User: A strand tyrosine, surrounded by binder aromatics, marks this site on the IS200/IS605 family transposase from Clostridioides difficile.

Target: CKYHIVFCPKYRKPVLVGEVEKMLKEILPYKADELGAEIIEMETDKEHVHLLISCDPQYGIHKVVKGLKGFSSRVLRENLPHLKTSMPSMWTNSYYVGTVGSR

Starting 78-residue minibinder: QENEIITVRFVKLEGDDDEGETEKEKEIEKFWEENFLKYLEEQLGGSVKIEGTVPEAFKTFKKYFKEFDKIVKKKFNQ

The predicted pose of the binder on its target:
Amino acid sequence: CKYHIVFCPKYRKPVLVGEVEKMLKEILPYKADELGAEIIEMETDKEHVHLLISCDPQYGIHKVVKGLKGFSSRVLRENLPHLKTSMPSMWTNSYYVGTVGSR
Amino acid sequence: QENEIITVRFVKLEGDDDEGETEKEKEIEKFWEENFLKYLEEQLGGSVKIEGTVPEAFKTFKKYFKEFDKIVKKKFNQ
Repeated sequence: CKYHIVFCPKYRKPVLVGEVEKMLKEILPYKADELGAEIIEMETDKEHVHLLISCDPQYGIHKVVKGLKGFSSRVLRENLPHLKTSMPSMWTNSYYVGTVGSR
Repeated sequence: QENEIITVRFVKLEGDDDEGETEKEKEIEKFWEENFLKYLEEQLGGSVKIEGTVPEAFKTFKKYFKEFDKIVKKKFNQ
């Protein structure tokens, strides 16, 4: 199944630039693959992450999104200290999902 | 290959609310939570369903998300 996912940095801060953007674009596909999902398309826009994800129906998109957000928060904040000092966490506690369905 | 219906939903995760958030930041998040899907519905003619191929629907979703973000930034002087 394919899903449109959007999530944002805490406070919607425009932090997804430079090394943050570069590292994020490397780690999300890596983690998605580990979770059994494929990122078909990824776009960052300073303050949002837009993903088109293909997900194994048995694993579930909610688990994929939680995994992506949790892993990326940990890795980014461990490697890029300014993310720790400017925000209490990497991402908001929410996301938007577009699911394909006739119902 | 075919027209699809993409239904958009908001998902809120428990447990991490309000850590270090100021009152203004809480207002911004509440505004998004309360208003984005309404905005999307208005743009799509009365539903939160996006029609089109998967790539077209992805592009449409990105467009309205970015447009709403601009509205929020203007409203809260960000």

How do they fit together?

Model: That tyrosine is the target's Tyr96. The binder's strand pairs with the strand carrying it, its first helix reaches target Tyr11 and Arg12, and its second covers the sheet around target His50. All structures and outcomes here are computed, not measured in experiments.

User: Is tryptophan in place of binder Glu25, with serine in place of Ala57, an upgrade? Glu25 rests on target Tyr11, and Ala57 grazes target His4.

Model: No, it's a predicted sideways move, so the starting design remains the current lead. Trp25 touches both Tyr11 and Arg12 of the target, but the extra reach apparently adds little.

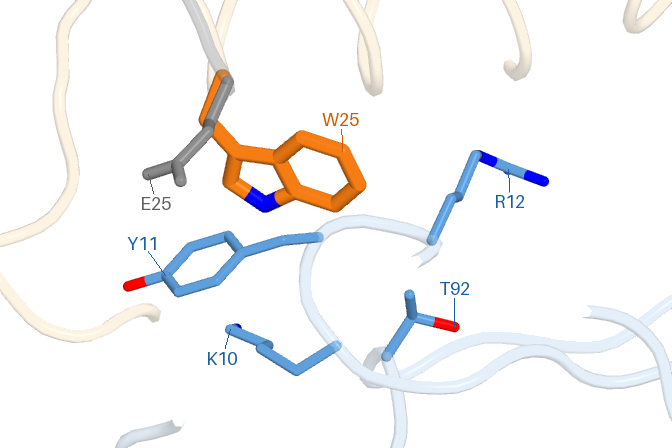
Tryptophan in place of Glu25 near target Tyr11 and Arg12, with the old side chain gray, the new one orange and target residues blue. Here and below, any dashes link polar atoms that lie close in one sampled model; the description keeps to bonds found in a majority of the models.

User: Give a verdict on arginine in place of Glu4 and phenylalanine in place of Lys62. Glu4 touches target Val100, while Lys62 contacts target His50 and salt-bridges target Glu43.

Model: Looser, by prediction. No reliable pose emerges, so the reason is uncertain, though phenylalanine cannot form that salt bridge.

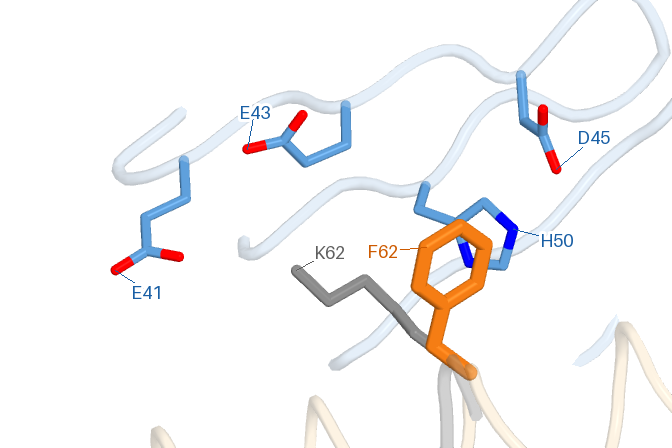
Phenylalanine in place of Lys62, with target Glu43 and His50.

User: Classify leucine in place of Phe58 with arginine in place of Lys62. Phe58 covers target His4, Glu41, His50, Leu51 and Leu52.

Model: Neutral for predicted affinity. Leu58 meets target Glu43 and His50, while Arg62 touches target His48 and bridges to target Asp45, perhaps trading one acidic partner for another.

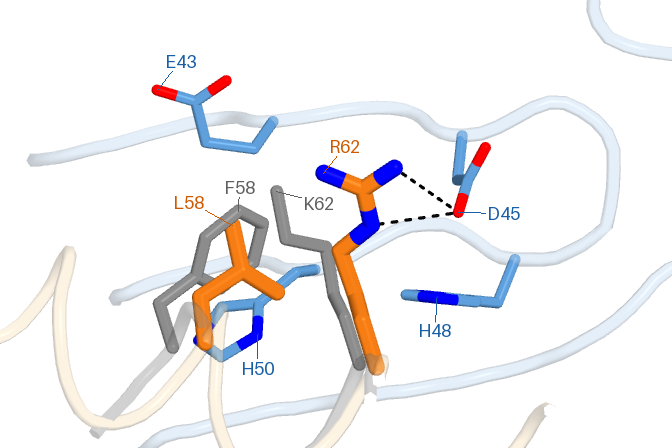
Leucine in place of Phe58 and arginine in place of Lys62 near target Glu43, Asp45 and His50, with the old binder overlaid on the new pose.

User: Is glutamine in place of Ile5, with aspartate in place of Glu25, an improvement? Ile5 hydrogen-bonds to target Gly101, backbone to backbone, and Glu25 touches target Tyr11.

Model: No, they are predicted to be roughly equal. Both contacts survive, and a backbone bond needs no particular side chain.

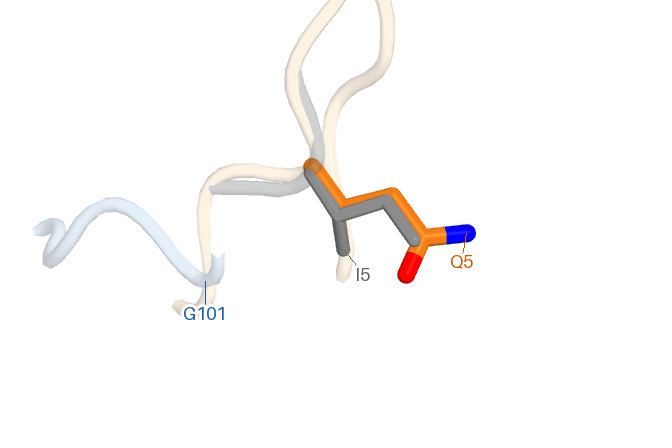
Glutamine in place of Ile5 beside target Gly101.

User: Is serine alone in place of Phe58, with its broad footprint around target His50, an upgrade?

Model: Yes, it's a predicted upgrade and becomes the current lead. Ser58 keeps only the His50 contact. A small polar residue may suit this patch of histidines and acids better than a bulky ring, despite touching less.

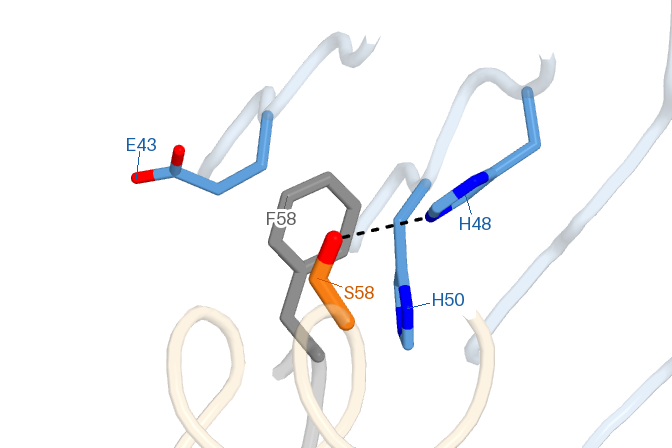
Serine in place of Phe58 near target Glu43, His48 and His50, with the old binder overlaid on the new pose.

User: Tighter, looser or the same with leucine in place of Val8 and glycine in place of Arg9? Val8 skims the target strand, and Arg9 pairs backbones with target Val97.

Model: The same, as modelled. Leu8 also makes only light contact, and Gly9 retains the backbone bond, which seems to be this position's main job.

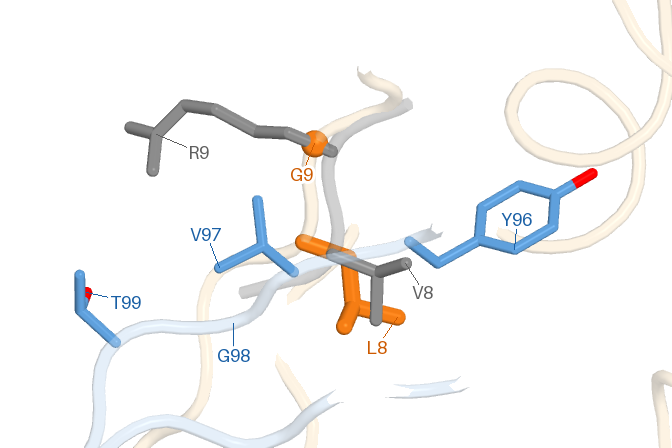
Leucine in place of Val8 and glycine in place of Arg9 along target Tyr96 to Thr99.

User: Classify aspartate in place of Glu29, which salt-bridges target Arg12.

Model: It is predicted to be affinity-reducing. Asp29 keeps the bridge, but binder Leu13 loses a hydrogen bond to target Asn93. The shorter side chain may reach its partner only at some cost to the surrounding fit.

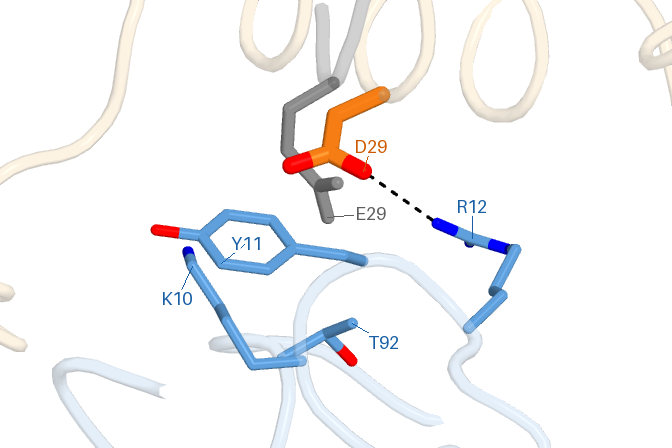
Aspartate in place of Glu29 near target Arg12 and Thr92.

User: Does phenylalanine in place of Gln43, with valine in place of Ser58, improve things? Gln43 has no lasting target contact, and Ser58 touches target His50.

Model: No, the prediction is a step backward. Phe43 stays off the interface, while Val58 adds target His4. Hydrophobic bulk at position 58 may be unwelcome, though either mutation could be responsible.

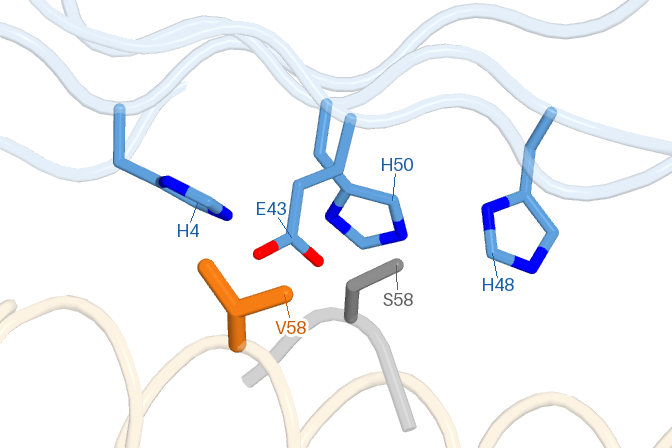
Valine in place of Ser58 near target His4 and His50.

User: Is leucine in place of Ile5, with isoleucine in place of Thr60, an upgrade? Ile5 bonds to target Gly101, and Thr60 has no regular target partner.

Model: Yes, a computed upgrade, and both join Ser58 in the current lead. Leu5 keeps the backbone bond and Ile60 stays out of contact. Elsewhere, binder Lys12 reaches target Asn93 and Ser58 reaches target Glu43, but the mutated residues' own contacts don't explain the gain.

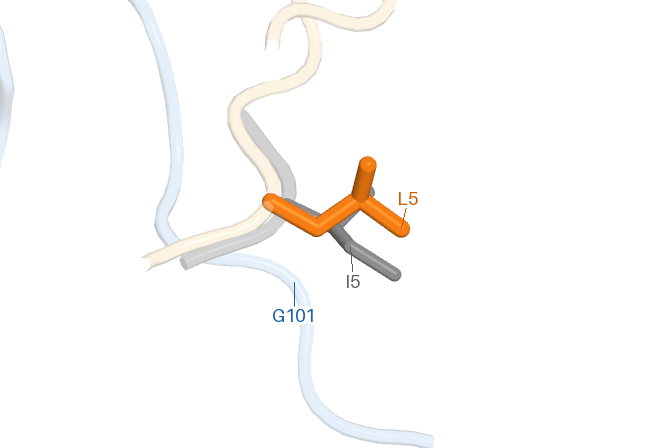
Leucine in place of Ile5 beside target Gly101.

User: What's the verdict on tyrosine in place of both Phe10 and Trp32? Phe10 lies against target Ser94 and Tyr96, and Trp32 against target Arg12.

Model: Much looser, by prediction. The tyrosines keep those partners, but contacts with target His4 and Asn93 drop away elsewhere. One possibility is that a new hydroxyl is costly to bury.

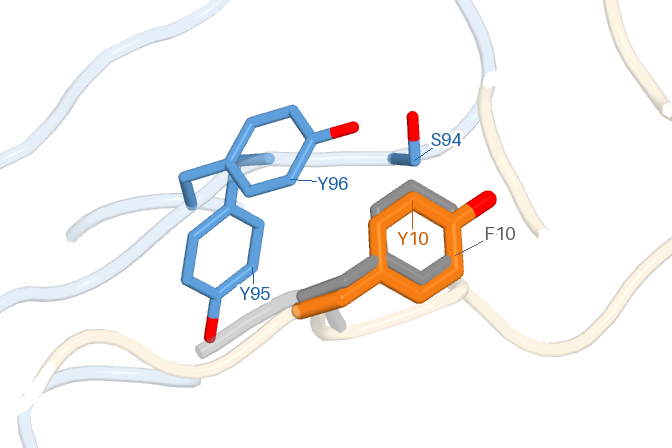
Tyrosine in place of Phe10 near target Ser94 and Tyr96.

User: Classify isoleucine in place of Leu5 with phenylalanine in place of Ser58. Leu5 bonds to target Gly101, while Ser58 now touches target Glu43 and His50 and hydrogen-bonds to target His48.

Model: Strongly affinity-reducing, as computed. Ile5 keeps its bond. Phe58 adds target His4 but lacks the hydrogen bond to His48, consistent with a preference for something small and polar there.

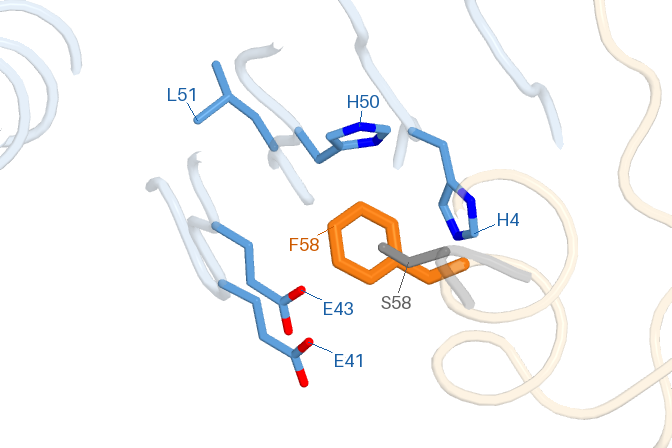
Phenylalanine in place of Ser58 near target His4, Glu43 and His50, with the old binder overlaid on the new pose.

User: Is phenylalanine in place of Leu13, with glutamate in place of Ala57, an improvement? Leu13 nestles against target Lys69, Asn93 and Tyr95, and Ala57 brushes target His50.

Model: No, a large predicted step backward. Phe13 adds target His62, Val65 and Lys66, Glu57 grazes target His4 and Val100, and the binder shifts. Accommodating either larger side chain may disturb the rest of the interface.

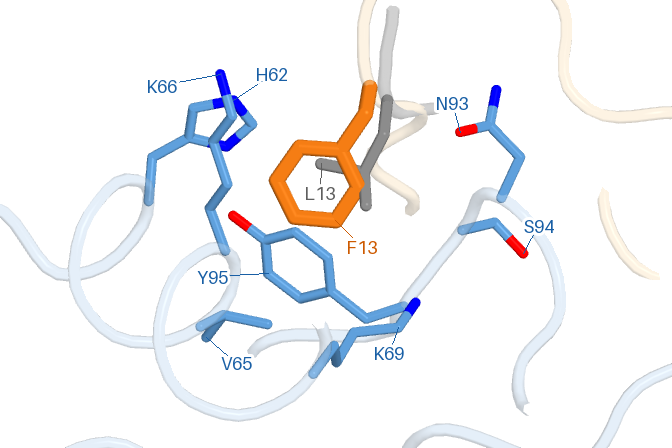
Phenylalanine in place of Leu13 among target His62, Lys66, Lys69 and Tyr95.

User: Is alanine in place of Pro55, with arginine in place of Phe65, an upgrade? Pro55 skims target Glu41 and Glu43, while Phe65 sits on target Val6, Cys8, His48 and Tyr96.

Model: No, it's a major predicted downgrade. Ala55 remains peripheral. Arg65 leaves the ring's partners and salt-bridges target Glu47, close to the positive charge of target Arg12. Lost hydrophobic packing and repulsion probably outweigh the new bridge.

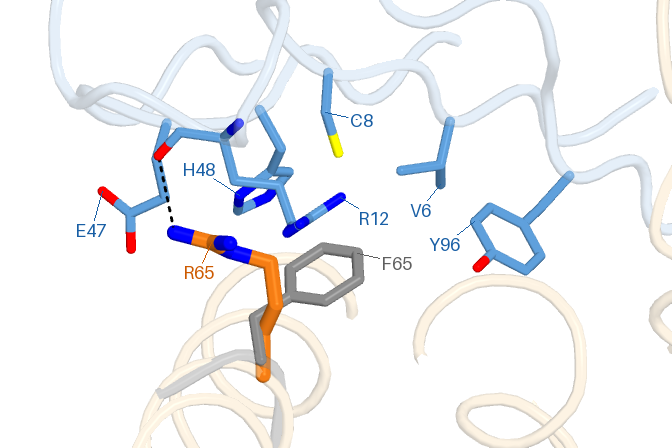
Arginine in place of Phe65 among target Val6, Arg12, Glu47 and Tyr96.

User: Give a verdict on arginine in place of Gln1 and isoleucine in place of Trp32. Gln1 grazes target Glu41, and Trp32 leans on target Arg12.

Model: Looser, as modelled. Arg1 finds no steady partner, Ile32 hardly reaches Arg12, and backbone bonds to target Thr99 and Gly101 disappear. A broad ring likely supports the flat end of Arg12 better than a short, branched chain.

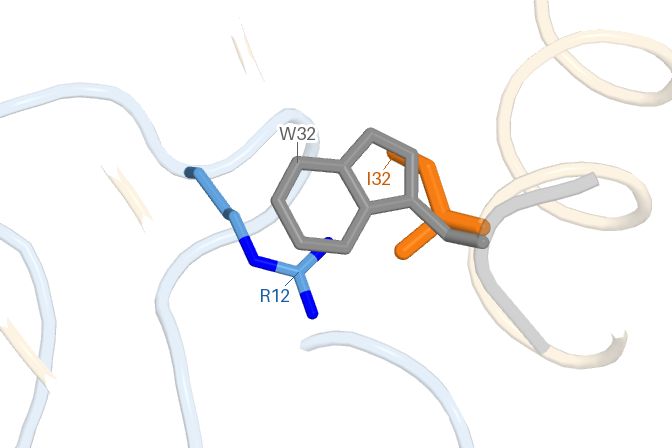
Isoleucine in place of Trp32 beside target Arg12.

User: Classify threonine in place of Val8 with lysine in place of Pro55. Val8 now contacts target Tyr96, and Pro55 lightly touches target Glu41 and Glu43.

Model: This variant is expected to be strongly affinity-reducing. Thr8 loses Tyr96 and only brushes target Val97, while Lys55 settles against Glu41. Losing a nonpolar contact or proline's backbone restraint could each contribute.

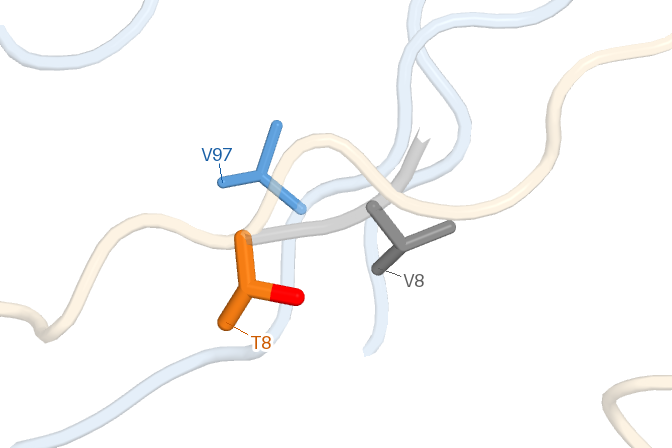
Threonine in place of Val8 near target Val97, with the old binder overlaid on the new pose.

User: Is arginine in place of Glu29, the salt-bridge partner of target Arg12, an improvement?

Model: No, a predicted step backward. Arg29 holds no target contact, and the binder shifts, bringing its Asp16 and Asp17 to target Lys10. Reversing the charge presumably turns attraction to Arg12 into repulsion.

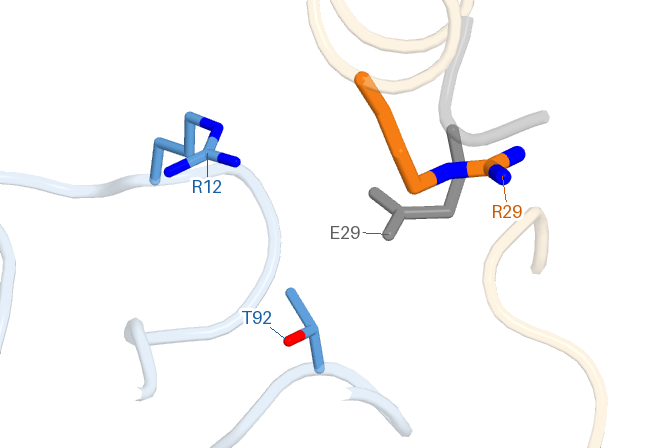
Arginine in place of Glu29, with target Arg12 and Thr92.

User: Is serine in place of Thr7, with leucine in place of Phe10, an upgrade? Thr7 pairs backbones with target Thr99, and Phe10 touches target Ser94 and Tyr96.

Model: Yes, a large predicted upgrade, making this variant the current lead. Both keep their partners, and Ser7 adds a hydrogen bond to Thr99. The binder's N-terminus rearranges, with Asn3 engaging target Lys2, His4 and Leu52. Smaller side chains may let the strand seat better, but neither mutation can take the credit alone.

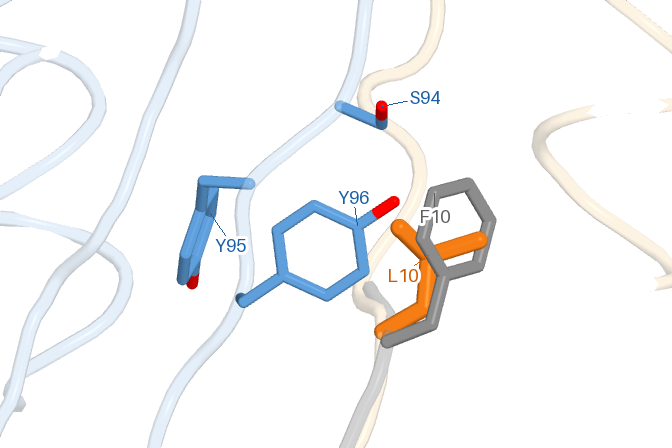
Leucine in place of Phe10 near target Ser94 and Tyr96.

User: Tighter, looser or the same with phenylalanine in place of Leu5 and tyrosine in place of Phe61? Leu5 now touches target His4, and Phe61 covers target Val6 and His50.

Model: Far looser, by prediction. Those contacts persist, but binder Asn3 loses its hold on the target. Extra bulk at position 5 may dislodge it, or the new hydroxyl may sit poorly near Val6.

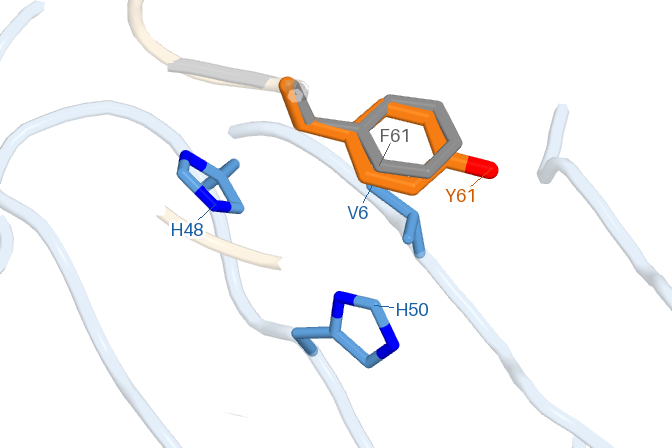
Tyrosine in place of Phe61 near target Val6 and His50.

User: Classify asparagine in place of Val11 with glutamate in place of Trp32. Val11 lies against target Tyr95 and pairs with its backbone, while Trp32 rests on target Arg12.

Model: Strongly affinity-reducing, as modelled. Asn11 hydrogen-bonds to Tyr95, but the backbone pairing is gone. Glu32 bridges to Arg12, while binder Glu29 switches to target Lys10. The variant seems to weaken the strand pairing while merely reshuffling salt bridges.

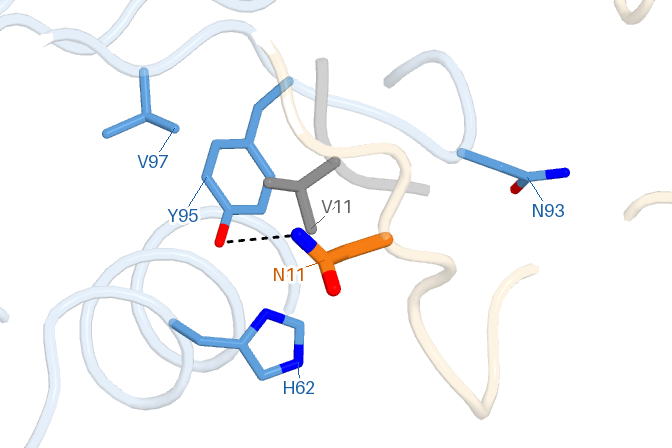
Asparagine in place of Val11 beside target Tyr95.

User: Which design comes out best, and what does this target want?

Model: The best carries Leu5, Ser7, Leu10, Ser58 and Ile60. It has a confidently modelled interface and is predicted to bind far better than the start.

Its sequence: QENELISVRLVKLEGDDDEGETEKEKEIEKFWEENFLKYLEEQLGGSVKIEGTVPEASKIFKKYFKEFDKIVKKKFNQ

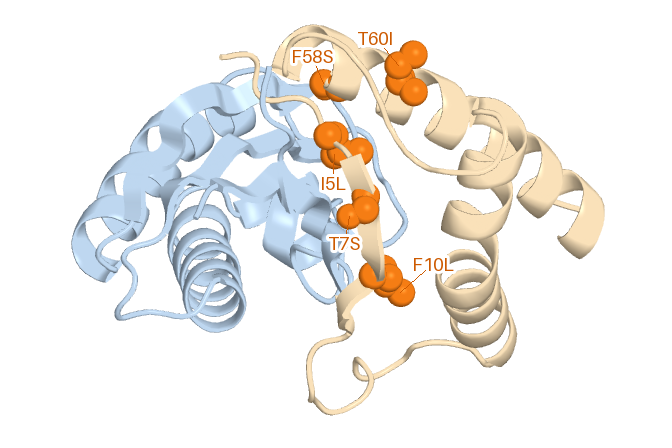
The final complex, with the target pale blue, the binder pale orange and side chains that differ from the start as orange spheres.

The predictions favor a binder strand whose positions 7, 9 and 11 pair with the backbone of target Thr99, Val97 and Tyr95. They favor serine at 7 together with leucine at 10, and modest nonpolar side chains at 8, 11 and 13. Binder Phe36, Leu37 and Phe65 complete the cover over target Tyr96.

On the first helix, they favor glutamate at 29 and tryptophan at 32, both facing target Arg12. On the second, they favor a small polar residue at 58 near target His48 and His50, phenylalanines at 61 and 65 over target Val6, and a positive charge at 62 beside target Glu43 and Asp45.

They argue against shortening or reversing the charge of binder Glu29, and against a bulky ring at 58. Less certainly, since the mutations come in pairs, they disfavor tyrosine at 10 or 61, phenylalanine at 13, polar residues at 8 or 11, and arginine at 65, even where these add contacts.